User: A phenylalanine on one of the target's strands looks like the heart of this site, because the binder gathers several side chains around it. The target is a pyran ring cyclase/possible exporter from Streptomyces, an ActVI-3 homologue, and the binder is a nanobody.
Target sequence: MKKKSAAGIAAALSISAATAMLSVASPANATGPGTSTSSTVGYVCQSRYDGAWFPINGYSRGFTTTAPAQVGKGVAFNVSFDPAPILAVGDYNKELTDIEVAYKVSPEARVLGYKLVGGSNLGTARFHVERRGAEFVVTSPDTLPGGVEFDLPTLVVVRAPSTAGTVTTAPGGSSFENRSFGWNRLHPANNQWDPFQCYANPATPVVFSTTNVA
Starting nanobody: QVQLVESGGGLVQAGGSLRLSCAASGRTSSYDYMGWFRQAPGKERESVAAITRKDGSTHYADSVKGRFTISRDNSKNTVYLQMNSLKPEDTAVYYCAAYRIVNGGEVRFNVYWGQGTQVTVSS

Co-folded model of the target and the binder:
């Protein structure tokens, strides 16, 4: 496999989706465009209501991940994670806050940078990325209305592989204390804020993307 | 709306038995589960047992497995909690709940509570 790269500095991208800093490297010339894969993550969830915890079974979320199937050693590449739109049914969710979605990248490639792009129907809510070890948590403390479909920003992570092998991505999170997905919800029936907390079900593991490094 | 009416609480000696009942009225399409929760003084309300409306699948807290049985009578929209081998630590207010749980990508979560019935287990 022929290595083609324009060497450059990929800036670490902690800037909001309104500002993008791109690496000066030319697009990596892995042959062909990146591959998009649709995944469904099944979660183990719980939520609180009137002072009691309730298991929430059967909750799942869709994700579209775009990454090259193959790259050469030393060729930087992007992985993008695009969560499916969310409709939190308004009869059960008046407002949401503290939304979070966690992503995990395998250690075989270095992280050169990351950014958020896009999103819709987010009103004035501002999303950012928090690092949690090897995980990226897309989150906002801001309030979103229930009953309106919204689309979270896409997370883009820039990877730099140095050795041949496999580079993978997966849902982040592992417990209700280290969540994969969740929010706080204002319930219209009792006017109380309570958490909705999820972690990816370990019985049904999901790989978002696999990139083979030649 | 769903209304829940509990009965069957009371005072019983350790090792004894009680049967709680909870009759539901209103829109049965508003919930997927019925179950029992309990709250001892100074503690959070905790799940005891639940049964699904659709297929009758059951769930129990570890502390009551083998001693408590949840069952239902669909003709009366009623669930029962048979409590055997009662211990003083089972003393609590027991609440019936009817609640909906999400399937798929929608979060549909709502709870209807009964008024509570006192269970006291003396030594």
């Amino acid at each position: 496999m022929k290595k083609k790269s324009a060497a450059g500095i990929a800036a670490a991208l902690s800037i909001s989706a309104a500002t993008a800093m791109l690496s000066v490297a030319s697009p990596a010339n892995a042959t062909g465009p990146g591959t998009s894969t649709s995944s469904t993550v099944g979660y183990v969830c719980q939520s609180r209501y009137d002072g009691a915890w309730f298991p929430i079974n059967g909750y799942s979320r869709g994700f579209t991940t775009t990454a090259p199937a193959q790259v050469g050693k030393g060729v930087a590449f992007n992985v993008s994670f695009d969560p499916a739109p969310i409709l939190a049914v308004g009869d059960y969710n008046k407002e949401l806050t503290d939304i979070e979605v966690a992503y995990k990248v395998s250690p075989e490639a270095r992280v050169l940078g990351y950014k958020l792009v896009g999103g819709s129907n987010l009103g004035t809510a501002r999303f950012h990325v928090e690092r949690r070890g090897a995980e990226f948590v897309v989150t906002s403390p801001d309030t979103l209305p229930g009953g309106v479909e919204f689309d979270l920003p896409t997370l883009v992570v820039v990877r730099a592989p140095s050795t041949a092998g496999t580079v993978t991505t997966a849902p982040g999170g592992s417990s209700f204390e280290n969540r994969s997905f969740g929010w706080n919800r204002l319930h219209p029936a009792n006017n109380q804020w309570d958490p909705f907390q999820c972690y990816a079900n370990p019985a049904t593991p999901v790989v978002f993307s696999t990139t083979n490094v030649a | 709306q769903v209304q829940l009416v509990e009965s069957g609480g009371g005072l019983v000696q350790a090792g004894g038995s009680l049967r709680l009942s909870c009759a539901a009225s209103g829109r049965t399409s508003s919930y997927d589960y019925m179950g029992w929760f309990r709250q001892a003084p100074g503690k959070e309300r905790e799940s005891v047992a639940a049964i699904t409306r659709k297929d009758g699948s059951t769930h129990y807290a570890d502390s009551v497995k083998g001693r408590f049985t949840i069952s239902r009578d669909n003709s009366k929209n009623t669930v029962y909690l048979q409590m055997n081998s009662l211990k003083p630590e089972d003393t609590a207010v027991y609440y019936c709940a009817a609640y909906r749980i999400v399937n798929g990508g929608e979060v549909r979560f709502n709870v209807y509570w009964g008024q509570g019935t006192q269970v006291t287990v003396s030594s």
What does the starting interface look like?

Model: First, a caution: nobody has measured binding here, and both the structures and the effects of mutations come from a structure prediction model. Numbering simply runs along each chain. The phenylalanine is the target's Phe54. The binder's Tyr99, Phe109 and Val111, all in CDR3, pack against it, as do Phe37 and Trp113 from the framework. Further along CDR3, Val107 sits against the target's Tyr59, Trp183 and Phe196, while Gly104 and Gly105 make backbone hydrogen bonds to Ser60 and Arg61. At the framework edge, Glu44 forms a salt bridge with the target's Arg48.

User: Trial 1 is V107N, in CDR3. Does it do anything to binding at all?

Model: Yes, it is predicted to weaken it, so the starting design remains the running best. Val107 packs on the target's Tyr59, Trp183 and Phe196, and its backbone hydrogen-bonds to Asn93. The model can't place Asn107 reliably, so its new contacts are unknown. A likely reason for the loss is that a polar amide suits this largely aromatic surrounding less well than valine.

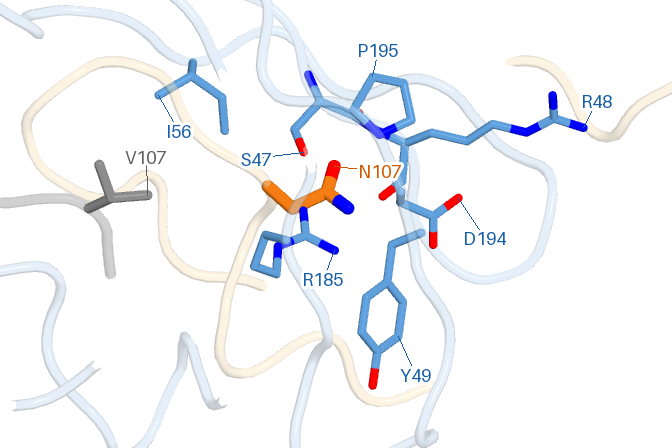
V107N laid onto the earlier design's pose, with the old side chain gray, the new one orange and target residues including Tyr49, Ile56 and Arg185 blue. Only one of the repeated predictions is pictured each time, with dashes for its possible hydrogen bonds; only those that persist from model to model count as bonds in the text.

User: Trial 2 is V107S, at the same position. What's the likely effect?

Model: Likely a loss in predicted binding, and the running best stays put. The valine contacts at stake are the same, and again the new residue has no trustworthy placement. Serine is both smaller and more polar than valine, so it probably offers less to Tyr59, Trp183 and Phe196.

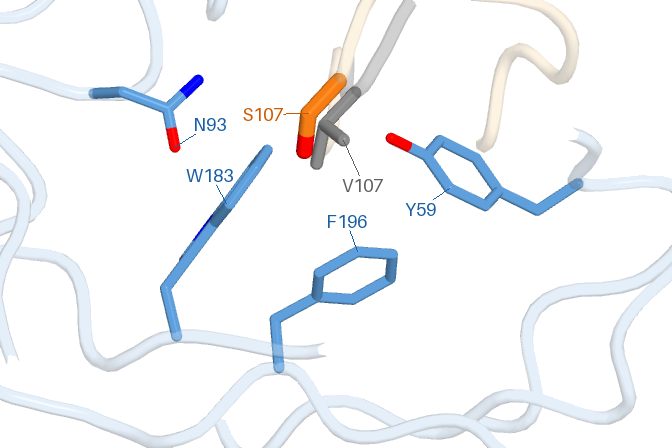
V107S beside the target's Tyr59, Asn93, Trp183 and Phe196.

User: Trial 3 joins two CDR3 mutations, N103T + G105R. Is binding to the target preserved?

Model: Preserved and improved, by prediction, so both mutations are carried forward. Asn103 has only a marginal contact with the target's Gly58, whereas the side chain of Thr103 hydrogen-bonds to the backbone of Asn57. Gly105 gives up its backbone bond to Arg61, but Arg105 packs on Leu87 and forms a salt bridge with Glu149. Opposite charges plausibly help there, though the pair doesn't show how much each mutation contributes. Val107 loses its contacts with Asn93 and Trp183 along the way.

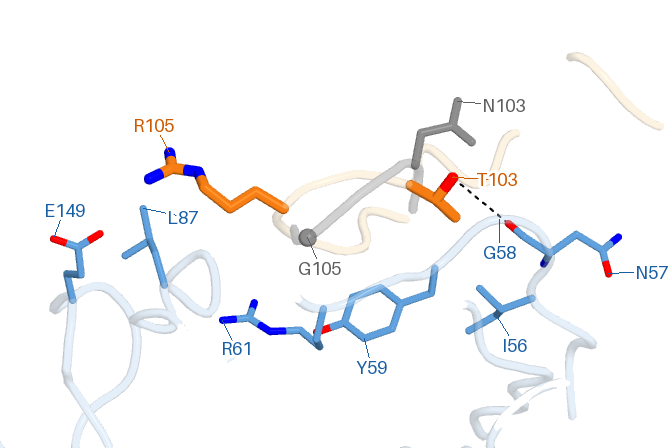
N103T + G105R with the target's Asn57, Gly58, Leu87 and Glu149.

User: Trial 4 is Y99N + F109S, also in CDR3. Any binding benefit?

Model: None; the pair is a large predicted liability and is dropped. In the running best, Tyr99 packs on Phe54, while Phe109 packs on Tyr49 and Phe54 and makes a backbone hydrogen bond to Tyr92. Neither replacement settles into a dependable position. Two aromatic rings give way to small polar side chains, which probably costs packing around Phe54, but the trial can't divide the blame.

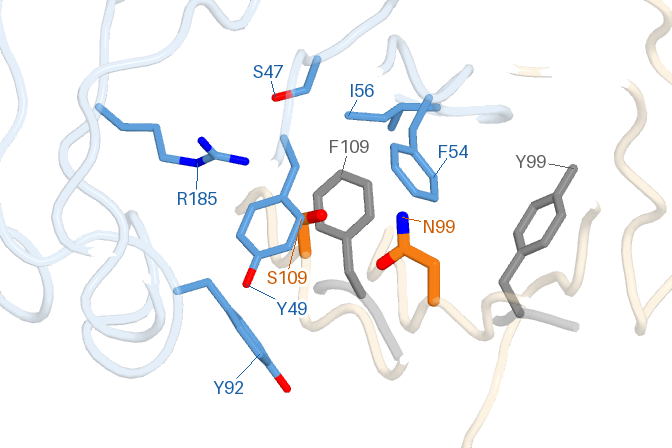
Y99N + F109S near the target's Tyr49, Phe54 and Tyr92.

User: Trial 5 changes only the first of those positions: Y99K. Does it leave the binder's affinity intact?

Model: No, predicted affinity drops sharply, and Tyr99 stays. The model gives no reliable position for Lys99. Lysine has no aromatic ring and carries a positive charge, so it is probably a poor partner for Phe54. This time a single mutation is responsible, so position 99 matters in its own right.

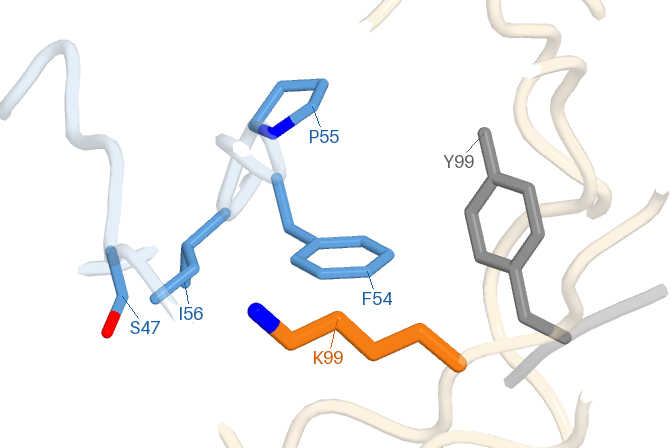
Y99K near the target's Phe54, Pro55 and Ile56.

User: Trial 6 is V102L, in CDR3. Does it do anything to binding?

Model: Yes, it is predicted to strengthen it, and Leu102 joins the running best. The contacts don't explain why. Neither Val102 nor Leu102 holds a lasting contact with the target in this comparison. Elsewhere, Trp113 gains packing on Asp50, but Arg105 loses its salt bridge with Glu149 and Phe109 its backbone bond to Tyr92.

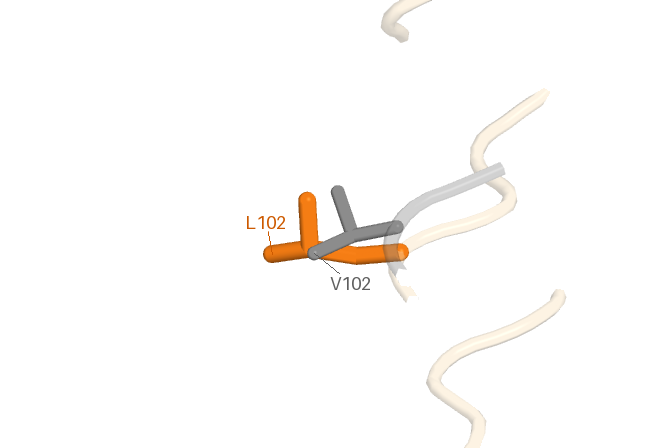
V102L, with no target residue close enough to be drawn.

User: Trial 7 is T103L + R108S. What's the likely effect?

Model: Likely a large loss in predicted binding, so neither mutation is kept. Leu103 packs on Gly58 and Tyr59 but gives up threonine's side-chain hydrogen bond to the backbone of Asn57, which leucine has no polar group to make. Ser108 still touches Val89 and Tyr92, as Arg108 does. The salt bridge from Arg105 to Glu149 even returns, so the contacts don't account for the size of the drop, and the two mutations can't be separated.

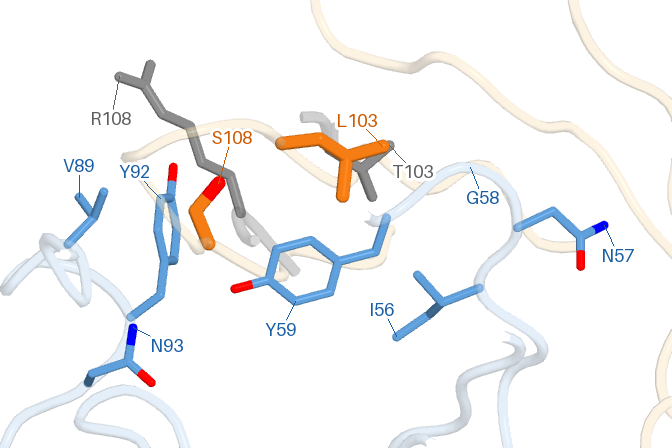
T103L + R108S around the target's Asn57, Gly58, Tyr59, Val89 and Tyr92.

User: Trial 8 is Y99M + G104E. Is binding preserved in this variant?

Model: No, it is greatly reduced in the prediction, and the running best is unchanged. Met99 still packs on Phe54, though without an aromatic ring. Gly104 pairs backbone to backbone with the target's Ser60; Glu104 instead packs on Ser60 and Arg61 and hydrogen-bonds to Arg61 and Gly62. The whole pose shifts, and Arg45 loses its packing on Ala52. Adding a side chain where glycine had none may force that shift, but Y99M could share the blame.

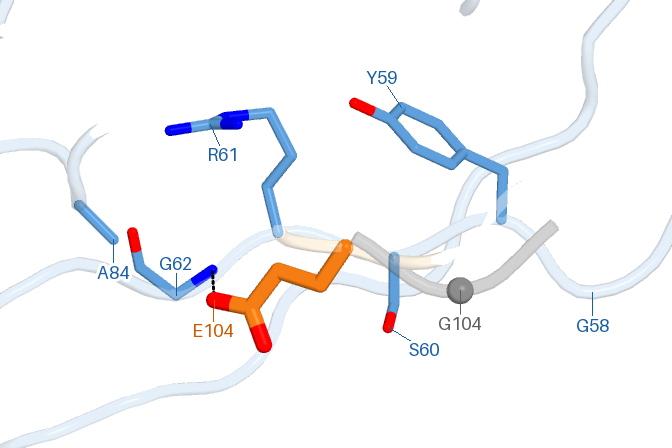
G104E near the target's Ser60, Arg61 and Gly62.

User: Trial 9 is V111P, at the Phe54 end of CDR3. Any binding benefit?

Model: None is predicted; it's a serious liability, and Val111 remains. Oddly, Pro111 packs on Tyr49 and Phe54 just as valine does, so the contacts give no explanation. Proline's rigid backbone may suit this stretch of the loop badly, but that is only an inference.

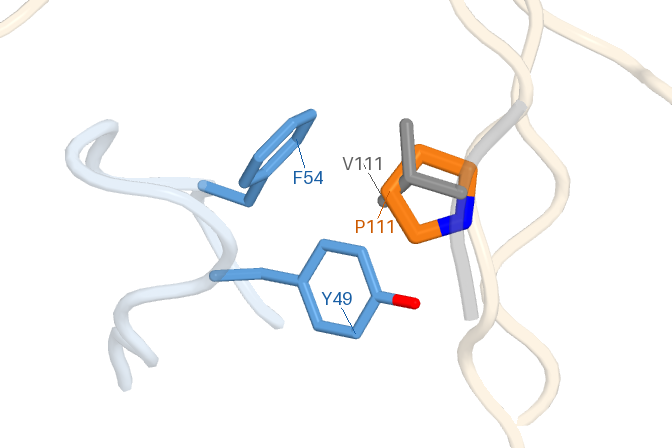
V111P against the target's Tyr49 and Phe54.

User: Trial 10 is E106R, in CDR3. Does it leave affinity intact?

Model: No, predicted affinity falls a long way, and Glu106 is retained. Glu106 packs on the target's Val89, while Arg106 has no position the model is sure of. The mutation reverses the charge and adds length, and either change could be what the site rejects.

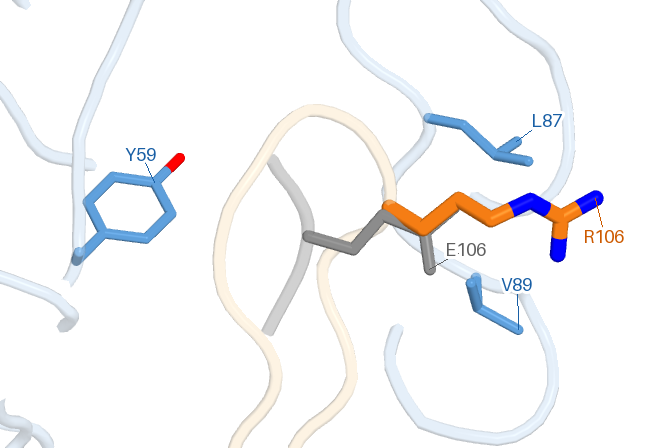
E106R near the target's Tyr59, Leu87 and Val89.

User: Trial 11 is G104H + V111M. Does this pair do anything to binding?

Model: Yes, it is predicted to weaken it severely, so the running best holds. Gly104's backbone pairing with Ser60 and Val111's packing on Tyr49 and Phe54 are both in play, and neither new residue is placed with confidence. Histidine and methionine are each bulkier than what they replace, so crowding is a reasonable guess, with no way to tell which matters more.

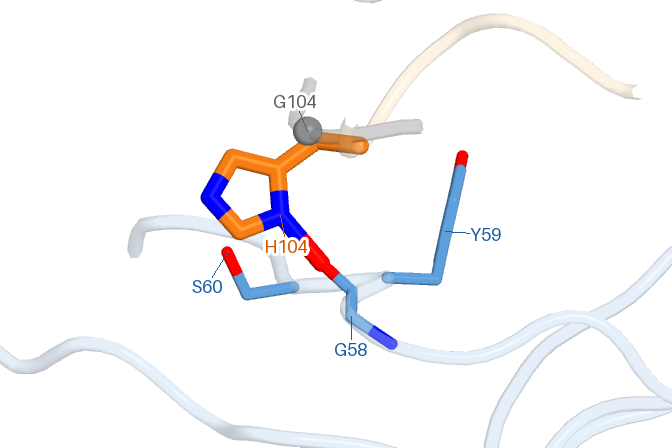
G104H near the target's Gly58, Tyr59 and Ser60.

User: Trial 12 is R108G, a single mutation in CDR3. What's the likely effect?

Model: Likely a gain in predicted binding, and Gly108 is carried forward. Arg108 packs on Val89 and Tyr92; Gly108 keeps only a faint contact with Tyr92 and Asn93. Its neighbours do more, however: Leu102 packs on Tyr92, Thr103 on Tyr59 and Glu106 on Leu87. Removing a large side chain may give them room.

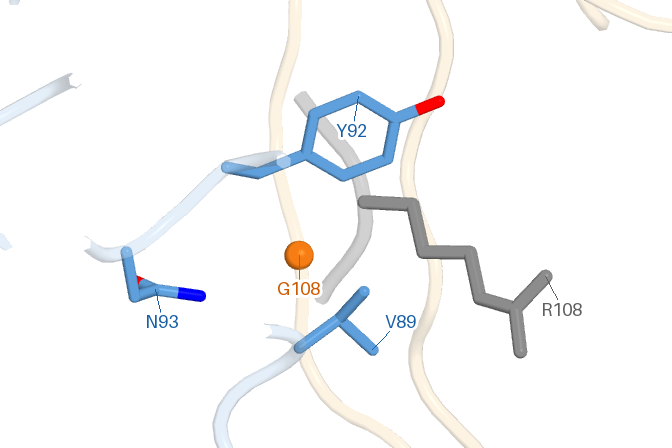
R108G beside the target's Val89, Tyr92 and Asn93.

User: Trial 13 is T103P. Is binding preserved?

Model: Yes, essentially preserved by prediction, but with no gain to justify a change, Thr103 stays. Its packing on Tyr59 fades to a light touch with proline, and Arg100 loses Tyr92. In apparent compensation, the side chains of Tyr33 and Tyr99 hydrogen-bond to the backbones of Asn57 and Pro55, and His59 packs on Pro55.

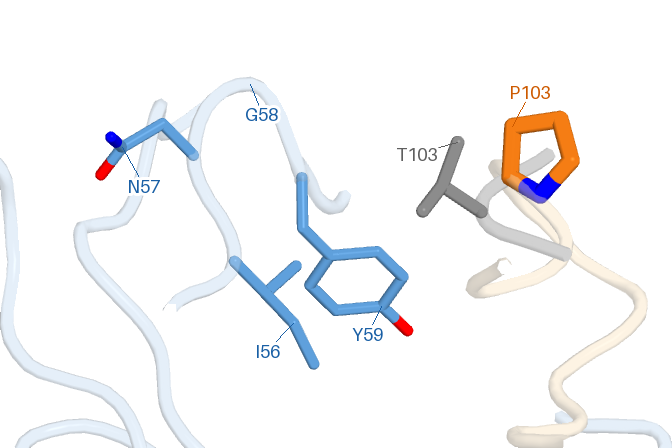
T103P near the target's Ile56, Asn57, Gly58 and Tyr59.

User: Trial 14 is I101V, in CDR3. Any binding benefit?

Model: Yes, a predicted benefit, and Val101 enters the running best. Both side chains pack on the target's Ile56, a natural match between greasy groups. With the slightly smaller valine, Tyr33 hydrogen-bonds to the backbone of Asn57, and Ser47 and His59 pack on Pro55. Those added contacts may account for the gain.

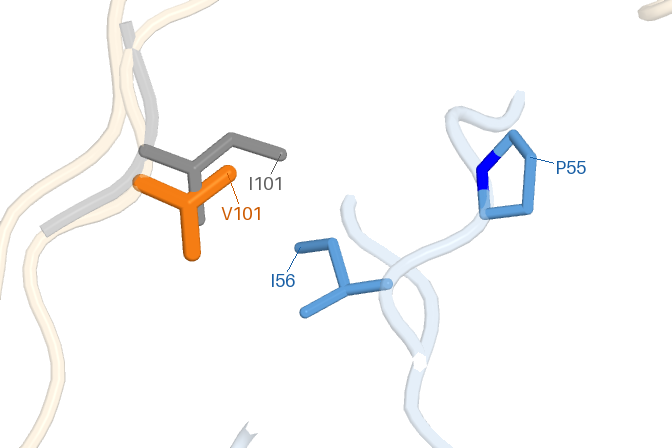
I101V against the target's Pro55 and Ile56.

User: Trial 15 returns to an earlier position with V107W. Does it leave affinity intact?

Model: Yes, predicted affinity is about the same, and the running best keeps Val107. Trp107 retains the packing on Tyr59 and Trp183 and the backbone bonds to Leu87, Val89 and Asn93. It adds packing on Ala88 and Phe196 and a side-chain hydrogen bond to Asn93, while Arg105 loses its packing on Leu87. That loss may offset the extra contacts.

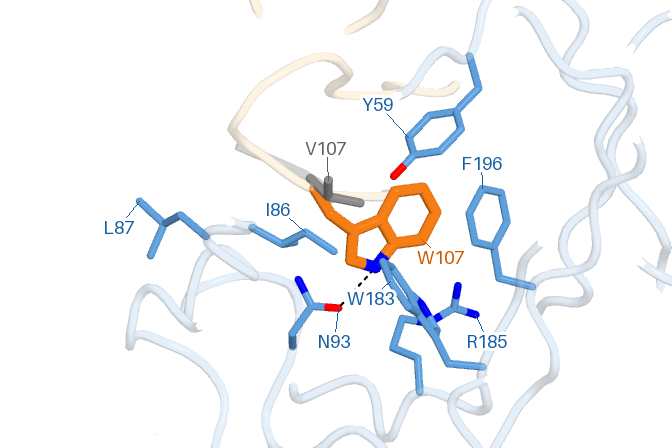
V107W among the target's Tyr59, Leu87, Asn93, Trp183 and Phe196.

User: Trial 16 is R105G. Does it do anything to binding?

Model: Yes, it is predicted to weaken it, so Arg105 stays. Gly105 keeps the backbone pairing with Leu87 but loses the packing on Leu87 and the salt bridge with Glu149, since glycine has no side chain to make either. Arg45 and Ser47 also lose their contacts with Ala52 and Pro55.

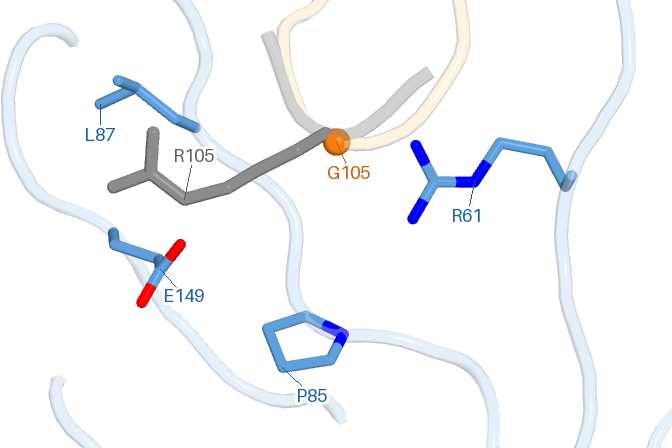
R105G near the target's Arg61, Leu87 and Glu149.

User: Which design is the overall best, then?

Model: The one from trial 14, which combines N103T + G105R, V102L, R108G and I101V. It is predicted to bind far better than the start, with a confidently modelled interface.
Final design: QVQLVESGGGLVQAGGSLRLSCAASGRTSSYDYMGWFRQAPGKERESVAAITRKDGSTHYADSVKGRFTISRDNSKNTVYLQMNSLKPEDTAVYYCAAYRVLTGREVGFNVYWGQGTQVTVSS

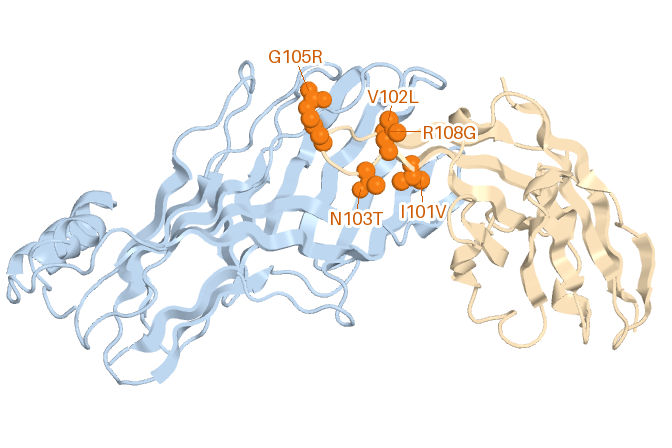
The whole final complex, with the target pale blue, the binder pale orange and the side chains that differ from the start as orange spheres.

User: What does this target want from a binder?

Model: The predictions favor an aromatic and greasy cluster around the target's Phe54. Tyr99 is best kept, since lysine alone costs a great deal. Phe109 looks important too, though it was only changed alongside Tyr99. Val111 should not become proline, and methionine is suspect but was tested only in a pair. Position 107 wants a hydrophobic side chain facing Tyr59 and Trp183: valine and tryptophan both serve, while asparagine and serine do not.

Arginine at 105 suits Leu87 and the acidic Glu149, and removing it alone hurts. Glu106 should not become arginine. Glycine is favored at 108 over arginine, and probably at 104, where both larger residues failed in company with other mutations. Valine at 101 suits Ile56, and leucine at 102 helps for reasons the contacts leave unclear. Position 103 accepts threonine or proline; leucine is doubtful, but it was never tested alone. The framework contacts, including Glu44 with Arg48 and Trp113 with Asp50 and Phe54, were never mutated, so keeping them is merely the cautious choice.